Designing a nanobody against a Flavobacteriales CHAP domain-containing protein

The target is a CHAP domain-containing protein from a Flavobacteriales bacterium, possibly just one domain of it: MAWSATDAVKHAEDNAFATSQKKCAGYVKKALVAGGLAAIDCVHARSCGGGLEAQGFTMVMDQNTDTGTYEKGDVVVIESFADPDGEGKLKGSASGHMAIWNGSIWISDFKQSKDVYPGAGYRMAKPAYKVYRNSGK

The binder starts as this nanobody, numbered sequentially rather than by an antibody scheme: QVQLAETGGGLVQPGGARTLSCAASESTLTIIYMGWYRQAPGKPRELVAEITADGDLYYGDSLKGRFTISRDNAANTVNLQMNNLAPEDTALYYCNAAYSLGGRSVEYWGQGTQVTVSS

Predicted starting complex, target first:
């Protein structure tokens, strides 16, 4: 079956929660399967880039080259980071983060309201990320 | 710079057990996670087990509950207890750790220790 960003995004939209469930990679992986791709084998979001590439994605921008302009079906993979405030009030993430672009927002296990970074800890730490795209090739 | 030293590899019979240990050198960087990957010839490297700074545990899907990761209270050493070993567990086992440097993670790997399961 050919890649369908529309089907992947619809799955992500239909299954997203109001708030994070800390299960972003699993939700995005299921959306990709709904879009016609084989399941990718990664436990942590931070580790899924190779599986995305095996399924026809290529890296199109990173944190240094990101213009804020994405295509429906783009997937971001964000690296891990430690608690950024030194006092533990904002939590880091060992798993990193993964989300799919629906044309307007990033969606993981929840709908993100601000930007590629899903929460305040991410926005303080600004961990590295890559945006991947599958043009159907 | 952090160095990771693996010990405990070797030859083991099917059904046997083995403990791998990884000692990390001291560092002023803040730990994010520490754990084990493995790679068999011709296969991609895969997660075996990980413990995060907060104590959360993650295991690769193929292990079927046979492996257990633990951390020494000093937090510089992790151990992997492997039980009921089978030929498909034959691989080079790598210690892996990530530390925070500013807003970036810096990842370190050991040289690997071979575990070989044969009758």
């Amino acid at each position: 079956m050919a890649w369908s960003a529309t089907d992947a995004v619809k799955h992500a939209e239909d299954n997203a929660f109001a708030t994070s469930q800390k299960k972003c990679a699993g939700y995005v992986k299921k959306a990709l399967v709904a879009g016609g791709l084989a399941a990718i084998d990664c436990v942590h979001a931070r580790s899924c880039g190779g599986g995305l590439e095996a399924q026809g994605f290529t890296m199109v921008m990173d944190q240094n080259t990101d213009t804020g302009t994405y295509e429906k079906g783009d997937v971001v993979v964000i690296e891990s980071f430690a608690d950024p405030d030194g006092e533990g009030k904002l939590k880091g993430s060992a798993s990193g983060h993964m989300a799919i672009w629906n044309g307007s927002i990033w969606i993981s296990d929840f709908k993100q309201s601000k930007d590629v970074y899903p929460g305040a800890g991410y926005r303080m730490a600004k961990p590295a990320y890559k945006v991947y795209r599958n043009s159907g090739k | 710079q952090v160095q990771l030293a693996e010990t405990g590899g070797g030859l083991v019979q099917p059904g046997g057990a083995r403990t791998l240990s990884c000692a990390a050198s001291e560092s002023t960087l803040t730990i994010i996670y520490m754990g084990w990957y493995r790679q068999a010839p011709g296969k991609p490297r895969e997660l075996v087990a990980e413990i995060t700074a907060d104590g959360d545990l993650y295991y690769g899907d193929s292990l079927k509950g046979r492996f257990t990761i633990s951390r020494d209270n000093a937090a510089n050493t992790v151990n992997l207890q492997m039980n009921n070993l089978a030929p498909e567990d034959t691989a080079l086992y790598y210690c892996n750790a990530a530390y925070s440097l500013g807003g970036r993670s810096v990842e370190y790997w050991g040289q690997g220790t071979q575990v070989t399961v044969s009758s």

Every structure and outcome here comes from computational prediction, and none has been measured in an experiment.

Step 1. What does G103R do, giving a glycine in the binder's CDR3 loop a long, positive side chain?

Result: Predicted binding is stronger, and this becomes the running best. Glycine only grazes the target, whereas arginine lies against target Q63 and K126 and hydrogen bonds to Y117 and the K126 backbone. Its own backbone pairs with that of target A128. Binder S100 and S105 also gain hydrogen bonds, to target A82 and E79 respectively, suggesting that the arginine anchors the whole loop.

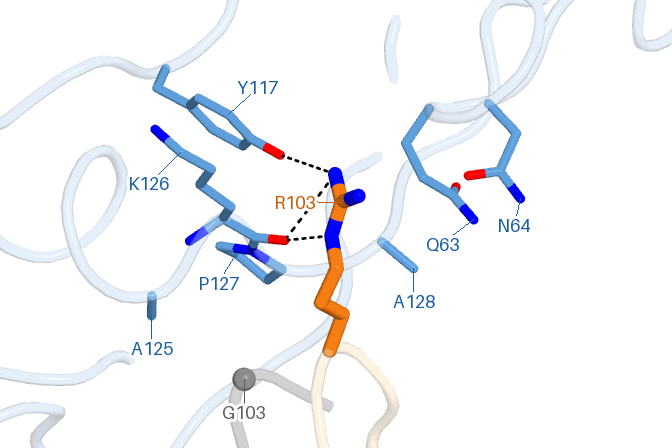
G103R near target Q63, Y117 and K126, with the old side chain gray, the new one orange and target residues blue. Only one of the repeated predictions is pictured each time, with dashes for its possible hydrogen bonds; the text goes by what most predictions agree on, which may be fewer bonds.

Step 2. How much does Y33F matter, removing a hydroxyl from CDR1?

Result: The design scores about level with the running best, and the edit is not kept. Phenylalanine gives up tyrosine's hydrogen bond to target R46 but still rests on R46 and A94. The ring therefore seems to matter more than the hydroxyl.

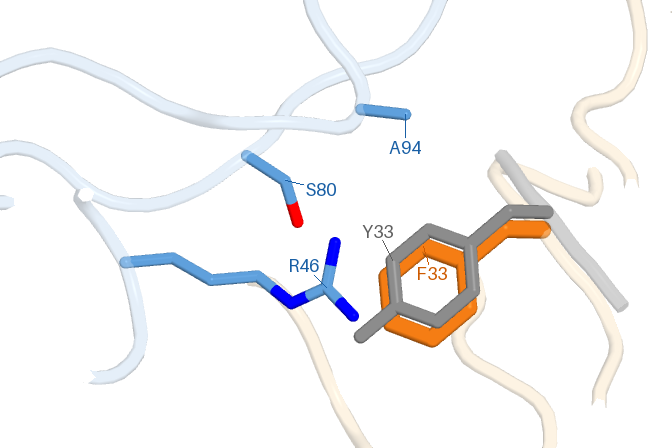
Y33F beside target R46, S80 and A94.

Step 3. What follows from I32D, which places a negative charge in CDR1?

Result: Predicted binding is far weaker, so I32 stays. The isoleucine sits against target S80, F81, A82 and A94. The variant cannot be placed reliably on the target, but burying a charge against this largely nonpolar patch would plausibly be costly.

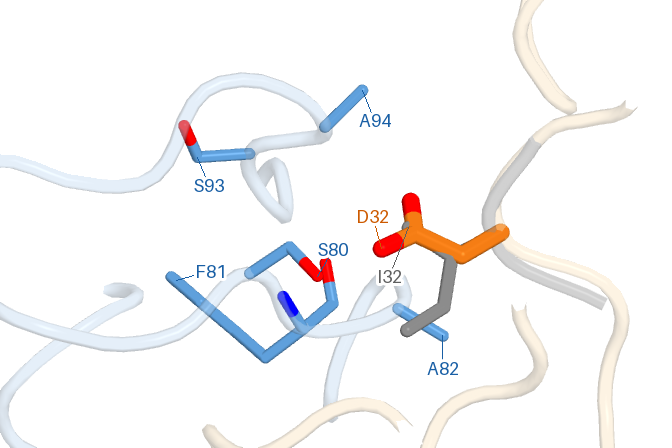
I32D, laid onto the earlier design's pose, near target S80, F81, A82 and A94.

Step 4. How does the charge reversal E50R in CDR2 fare?

Result: It is computed to be highly unfavorable and is dropped. Glutamate hydrogen bonds to target H44 and forms a salt bridge with R46. Arginine would bring a positive charge up to that positive partner, a likely reason why no dependable binding mode emerges.

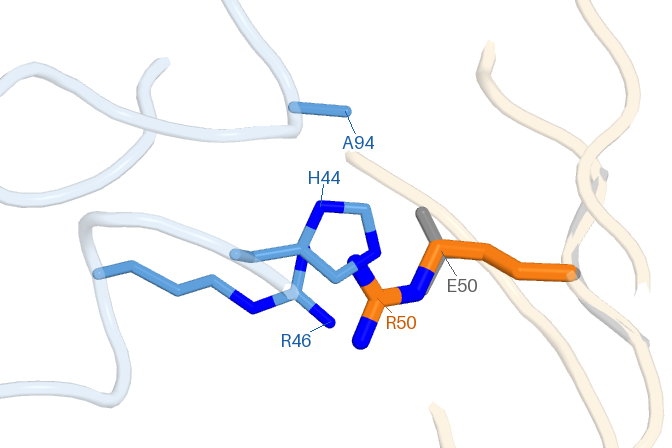
E50R, overlaid on the earlier design's pose, with target H44, R46 and A94.

Step 5. What happens when S100R adds another arginine to CDR3?

Result: The variant scores far below the running best and is set aside. The small serine hydrogen bonds to the backbone of target A82. Arginine may be too large for such a close approach, though the modelled complex is too uncertain to show this.

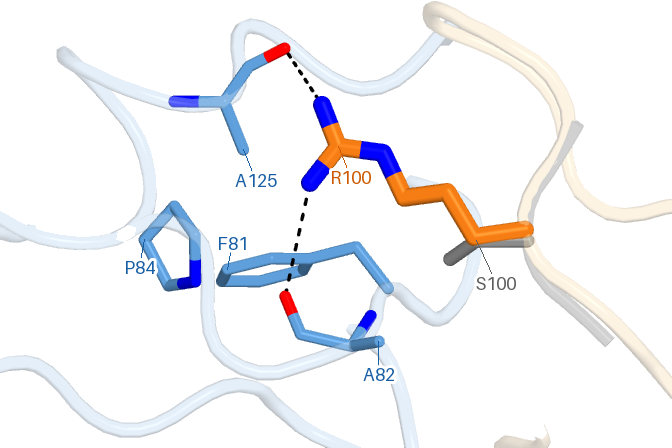
S100R near target F81, A82 and P84.

Step 6. Does I32L, which only moves a branch in the CDR1 side chain, make a difference?

Result: It is expected to hurt badly, and isoleucine remains. Leucine still meets target S80, F81 and A82 but misses A94. Binder Y33 also loses A94, and binder S100 loses its bond to the target's A82 backbone. This patch appears to select for shape as well as hydrophobicity.

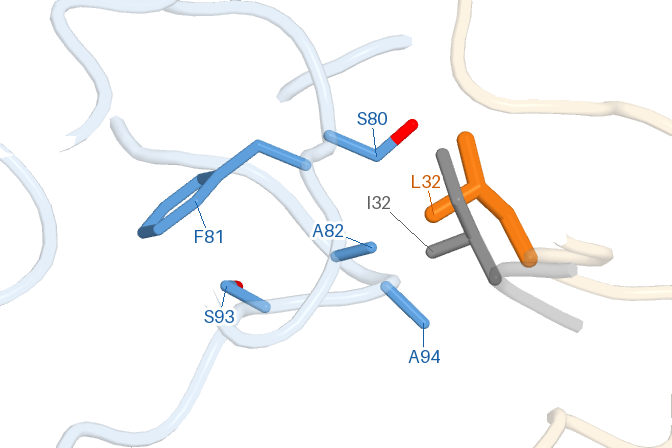
I32L among target S80, F81, A82 and A94.

Step 7. What comes of enlarging an aromatic side chain in CDR2 with Y58W?

Result: The edit is computed to be favorable and joins G103R in the running best. Going into this step, the tyrosine leans only on target H44, while tryptophan covers both V43 and H44. Its broader ring system probably buries more of this target loop.

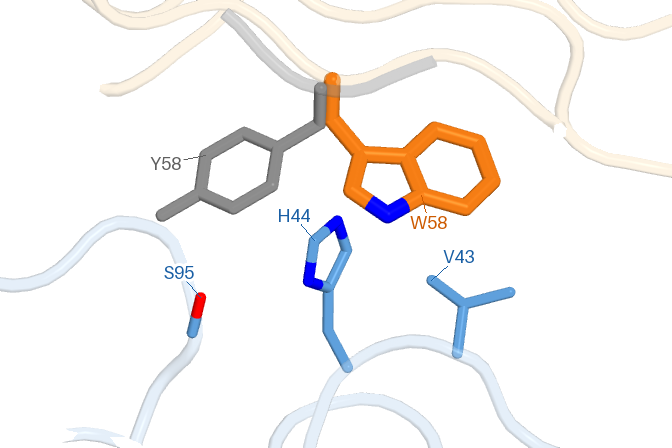
Y58W beside target V43, H44 and S95.

Step 8. How does an aromatic ring compare with arginine in CDR3, through R103Y?

Result: Predicted binding is much weaker, so R103 is retained. Tyrosine contacts target Q63 and A128 and preserves the backbone pairing with A128. It loses the packing on target K126 and P127, along with the hydrogen bonds to Y117 and the K126 backbone. A stiff ring seems a poor fit where a flexible hydrogen bond donor lay.

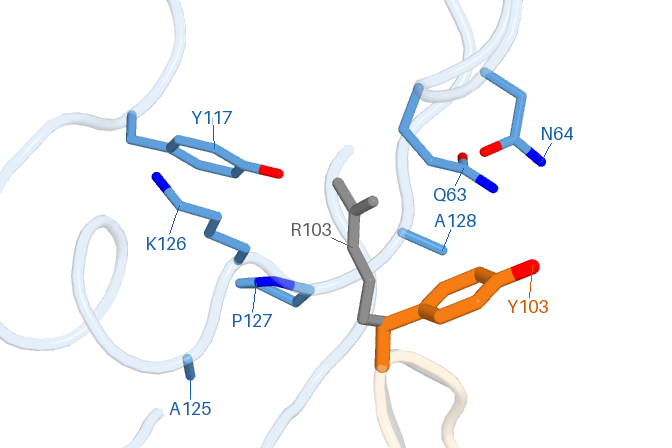
R103Y near target Q63, Y117, K126 and A128.

Step 9. What is the effect of T52I + R104F, making CDR2 and CDR3 more hydrophobic?

Result: The pair scores far below the running best, and neither edit is kept. Isoleucine touches target A94 as threonine did. Phenylalanine settles on target A128, where arginine only brushed E79 and A128. Binder D54 is no longer close to the like charge of target D83, but binder S100 loses its bond to target A82. These mixed changes do not clearly explain the drop or single out either edit.

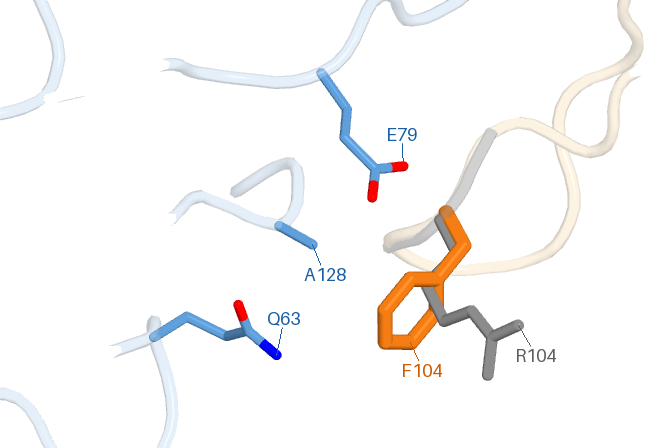
R104F with target Q63, E79 and A128.

Step 10. What if S100I + S105Y replaces two CDR3 serines with larger residues?

Result: The combination is expected to hurt severely and is discarded. In the running best, S100 bonds to the target's A82 backbone, while S105 makes a backbone hydrogen bond with target E79 and also bonds to S80. The variant has no trustworthy placement, and bulk at either position could be responsible.

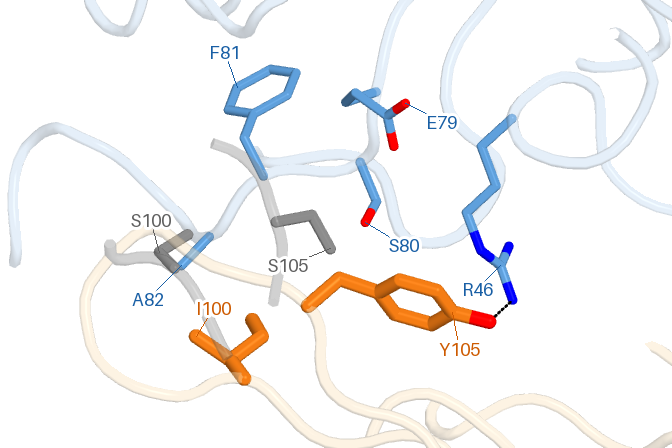
S100I + S105Y near target E79, S80, F81 and A82.

Step 11. And S105V, which changes just one of those serines?

Result: Predicted binding is again far weaker, and S105 stays. Valine is only a little larger, but it is branched and has no hydroxyl to offer the polar target residues E79 and S80. Either feature might matter, since the new contacts cannot be resolved.

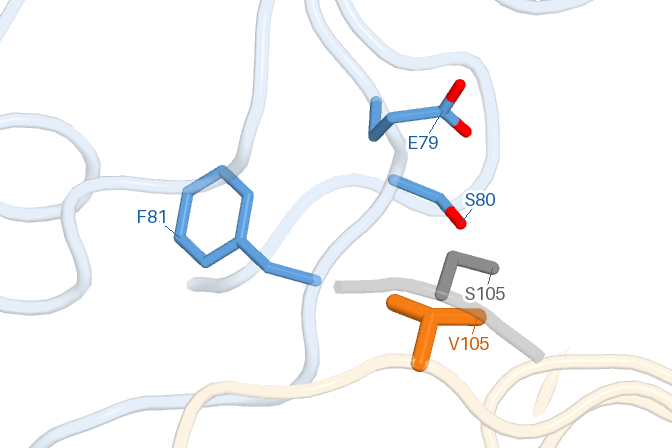
S105V beside target E79, S80 and F81.

Step 12. What does trimming the CDR1 tyrosine to a methyl group with Y33A do?

Result: The edit is computed to be strongly unfavorable and is not adopted. No convincing complex is predicted. Since losing the hydroxyl alone made little difference in step 2, the cost probably comes from removing the ring that covers target R46 and A94.

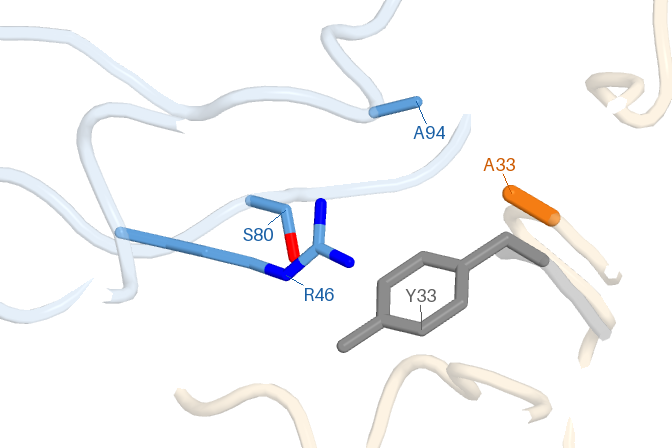
Y33A near target R46, S80 and A94.

Step 13. How does W58R + R103K fare, adding a positive charge to CDR2 and shortening a positive side chain in CDR3?

Result: It scores far below the running best, which stands, and its position on the target is uncertain. One edit removes the ring over target V43 and H44. The other removes arginine's forked guanidinium group, and lysine may be unable to bridge target Y117 and the K126 backbone. Their effects cannot be separated.

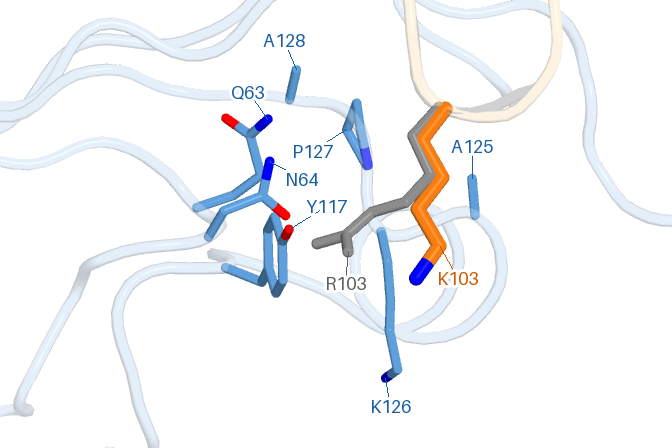
R103K with target Q63, Y117 and K126.

Step 14. What about W58Y + R103P, restoring the CDR2 tyrosine and putting proline in CDR3?

Result: Predicted binding is much weaker, and both edits are dropped. The variant finds no reliable arrangement on the target. It differs from the step 1 design only by the proline, which points to that edit. Proline restricts the loop and lacks a backbone NH, so it may upset the pairing with target A128 as well as forfeiting arginine's contacts.

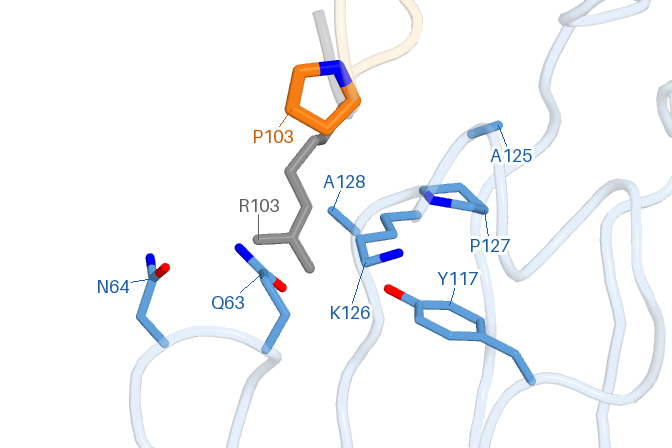
R103P near target Y117, K126, P127 and A128.

Step 15. With W58 in place, what happens when R103G returns CDR3 to its starting sequence?

Result: The reversal is expected to hurt, though less than tyrosine here, and R103 is kept. Glycine merely skims target A125, and binder S100 loses its bond to target A82. This mirrors step 1 and supports the idea that arginine helps position its neighbors.

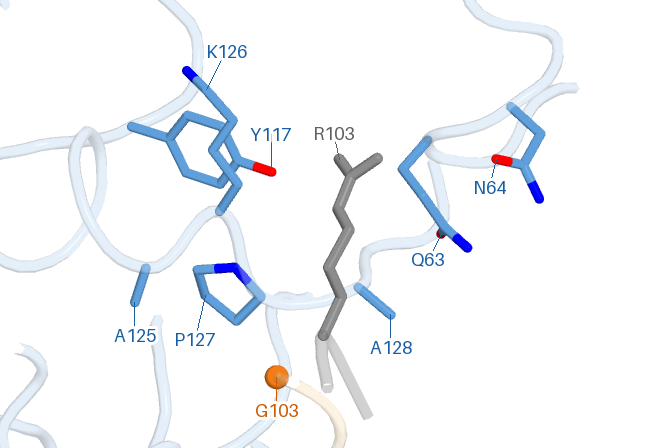
R103G near target Y117, A125 and K126.

Step 16. How does Y33I, exchanging the CDR1 ring for a branched aliphatic group, turn out?

Result: It is computed to be very unfavorable, leaving the running best unchanged. The variant's contacts are uncertain. Taken with the phenylalanine and alanine variants, it suggests that target R46 and A94 suit a flat aromatic face better than nonpolar bulk alone.

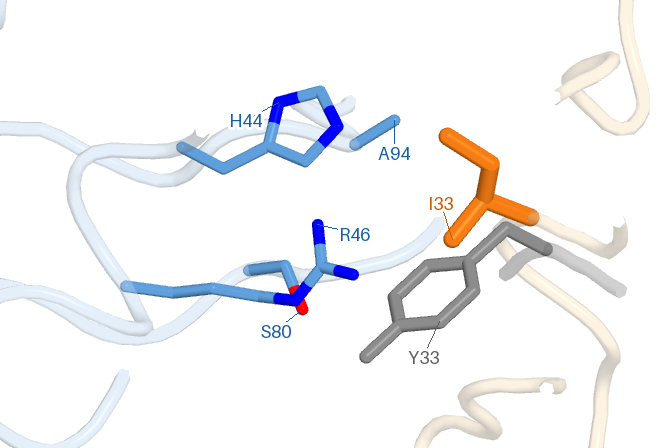
Y33I with target H44, R46 and A94.

Step 17. What does the opposite kind of exchange, I32F, do next door in CDR1?

Result: Predicted binding falls sharply, and the edit is rejected. The nanobody no longer takes a well-defined position. A ring may not fit where isoleucine nestles among target S80, F81, A82 and A94, in keeping with the sensitivity to shape seen with leucine.

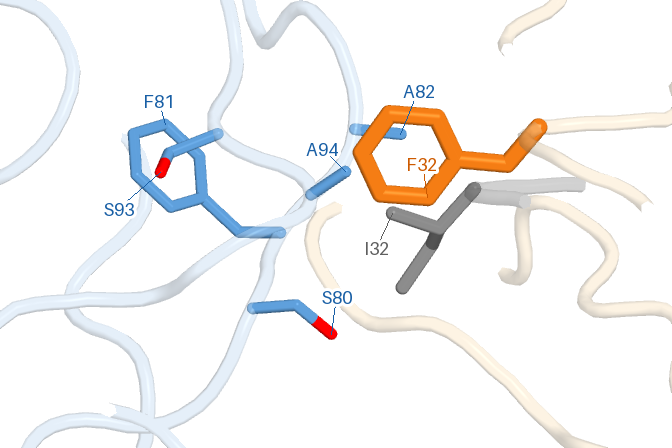
I32F among target S80, F81, A82 and A94.

Step 18. What comes of Y33F + R104H, removing the CDR1 hydroxyl while placing histidine in CDR3?

Result: The pair scores above the running best, and both edits are carried forward. F33 stays against target R46 and A94 without the hydrogen bond. H104 hydrogen bonds to target E79 and rests on A128, both of which arginine hardly reached. Because Y33F alone was neutral in an earlier background, histidine is the likelier source of the gain, although it is not tested alone.

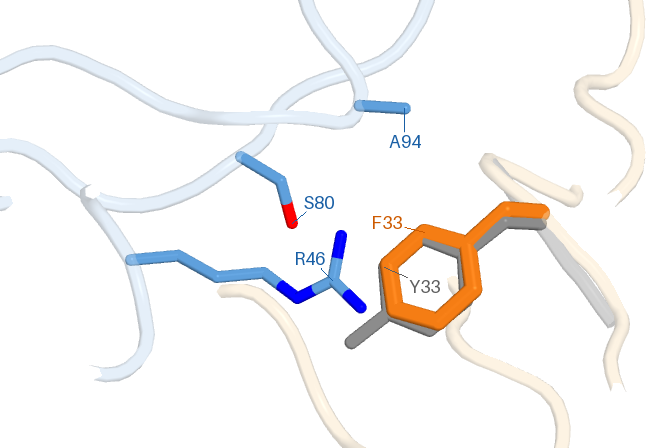
Y33F with target R46, S80 and A94.

The best design overall carries Y33F + Y58W + G103R + R104H. Its interface is modelled with confidence, and its predicted binding is far stronger than that of the starting nanobody.

Its sequence is: QVQLAETGGGLVQPGGARTLSCAASESTLTIIFMGWYRQAPGKPRELVAEITADGDLWYGDSLKGRFTISRDNAANTVNLQMNNLAPEDTALYYCNAAYSLGRHSVEYWGQGTQVTVSS

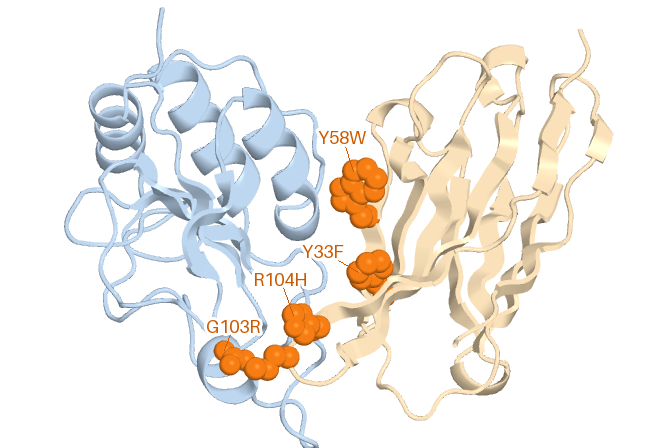
The whole final complex, with the target pale blue, the binder pale orange and the side chains that differ from the start as orange spheres.

Against this target, the predictions favor a CDR3 held by hydrogen bonds. Arginine is preferred at binder position 103, where it engages target Q63, Y117 and the stretch from K126 to A128. Histidine at 104 appears to suit target E79 and A128. Small, polar serines at 100 and 105 bond to the target loop running from E79 to A82.

In the other binder loops, the predictions favor isoleucine at 32 against target S80, F81, A82 and A94, and an aromatic ring at 33, with or without a hydroxyl, against target R46 and A94. They also favor glutamate at 50, facing target H44 and R46, and tryptophan at 58, spanning target V43 and H44.

The binder changes they disfavor are a charge or a different shape at 32, loss of the ring at 33, a positive charge at 50, larger side chains at 100 or 105, and replacement of the arginine at 103.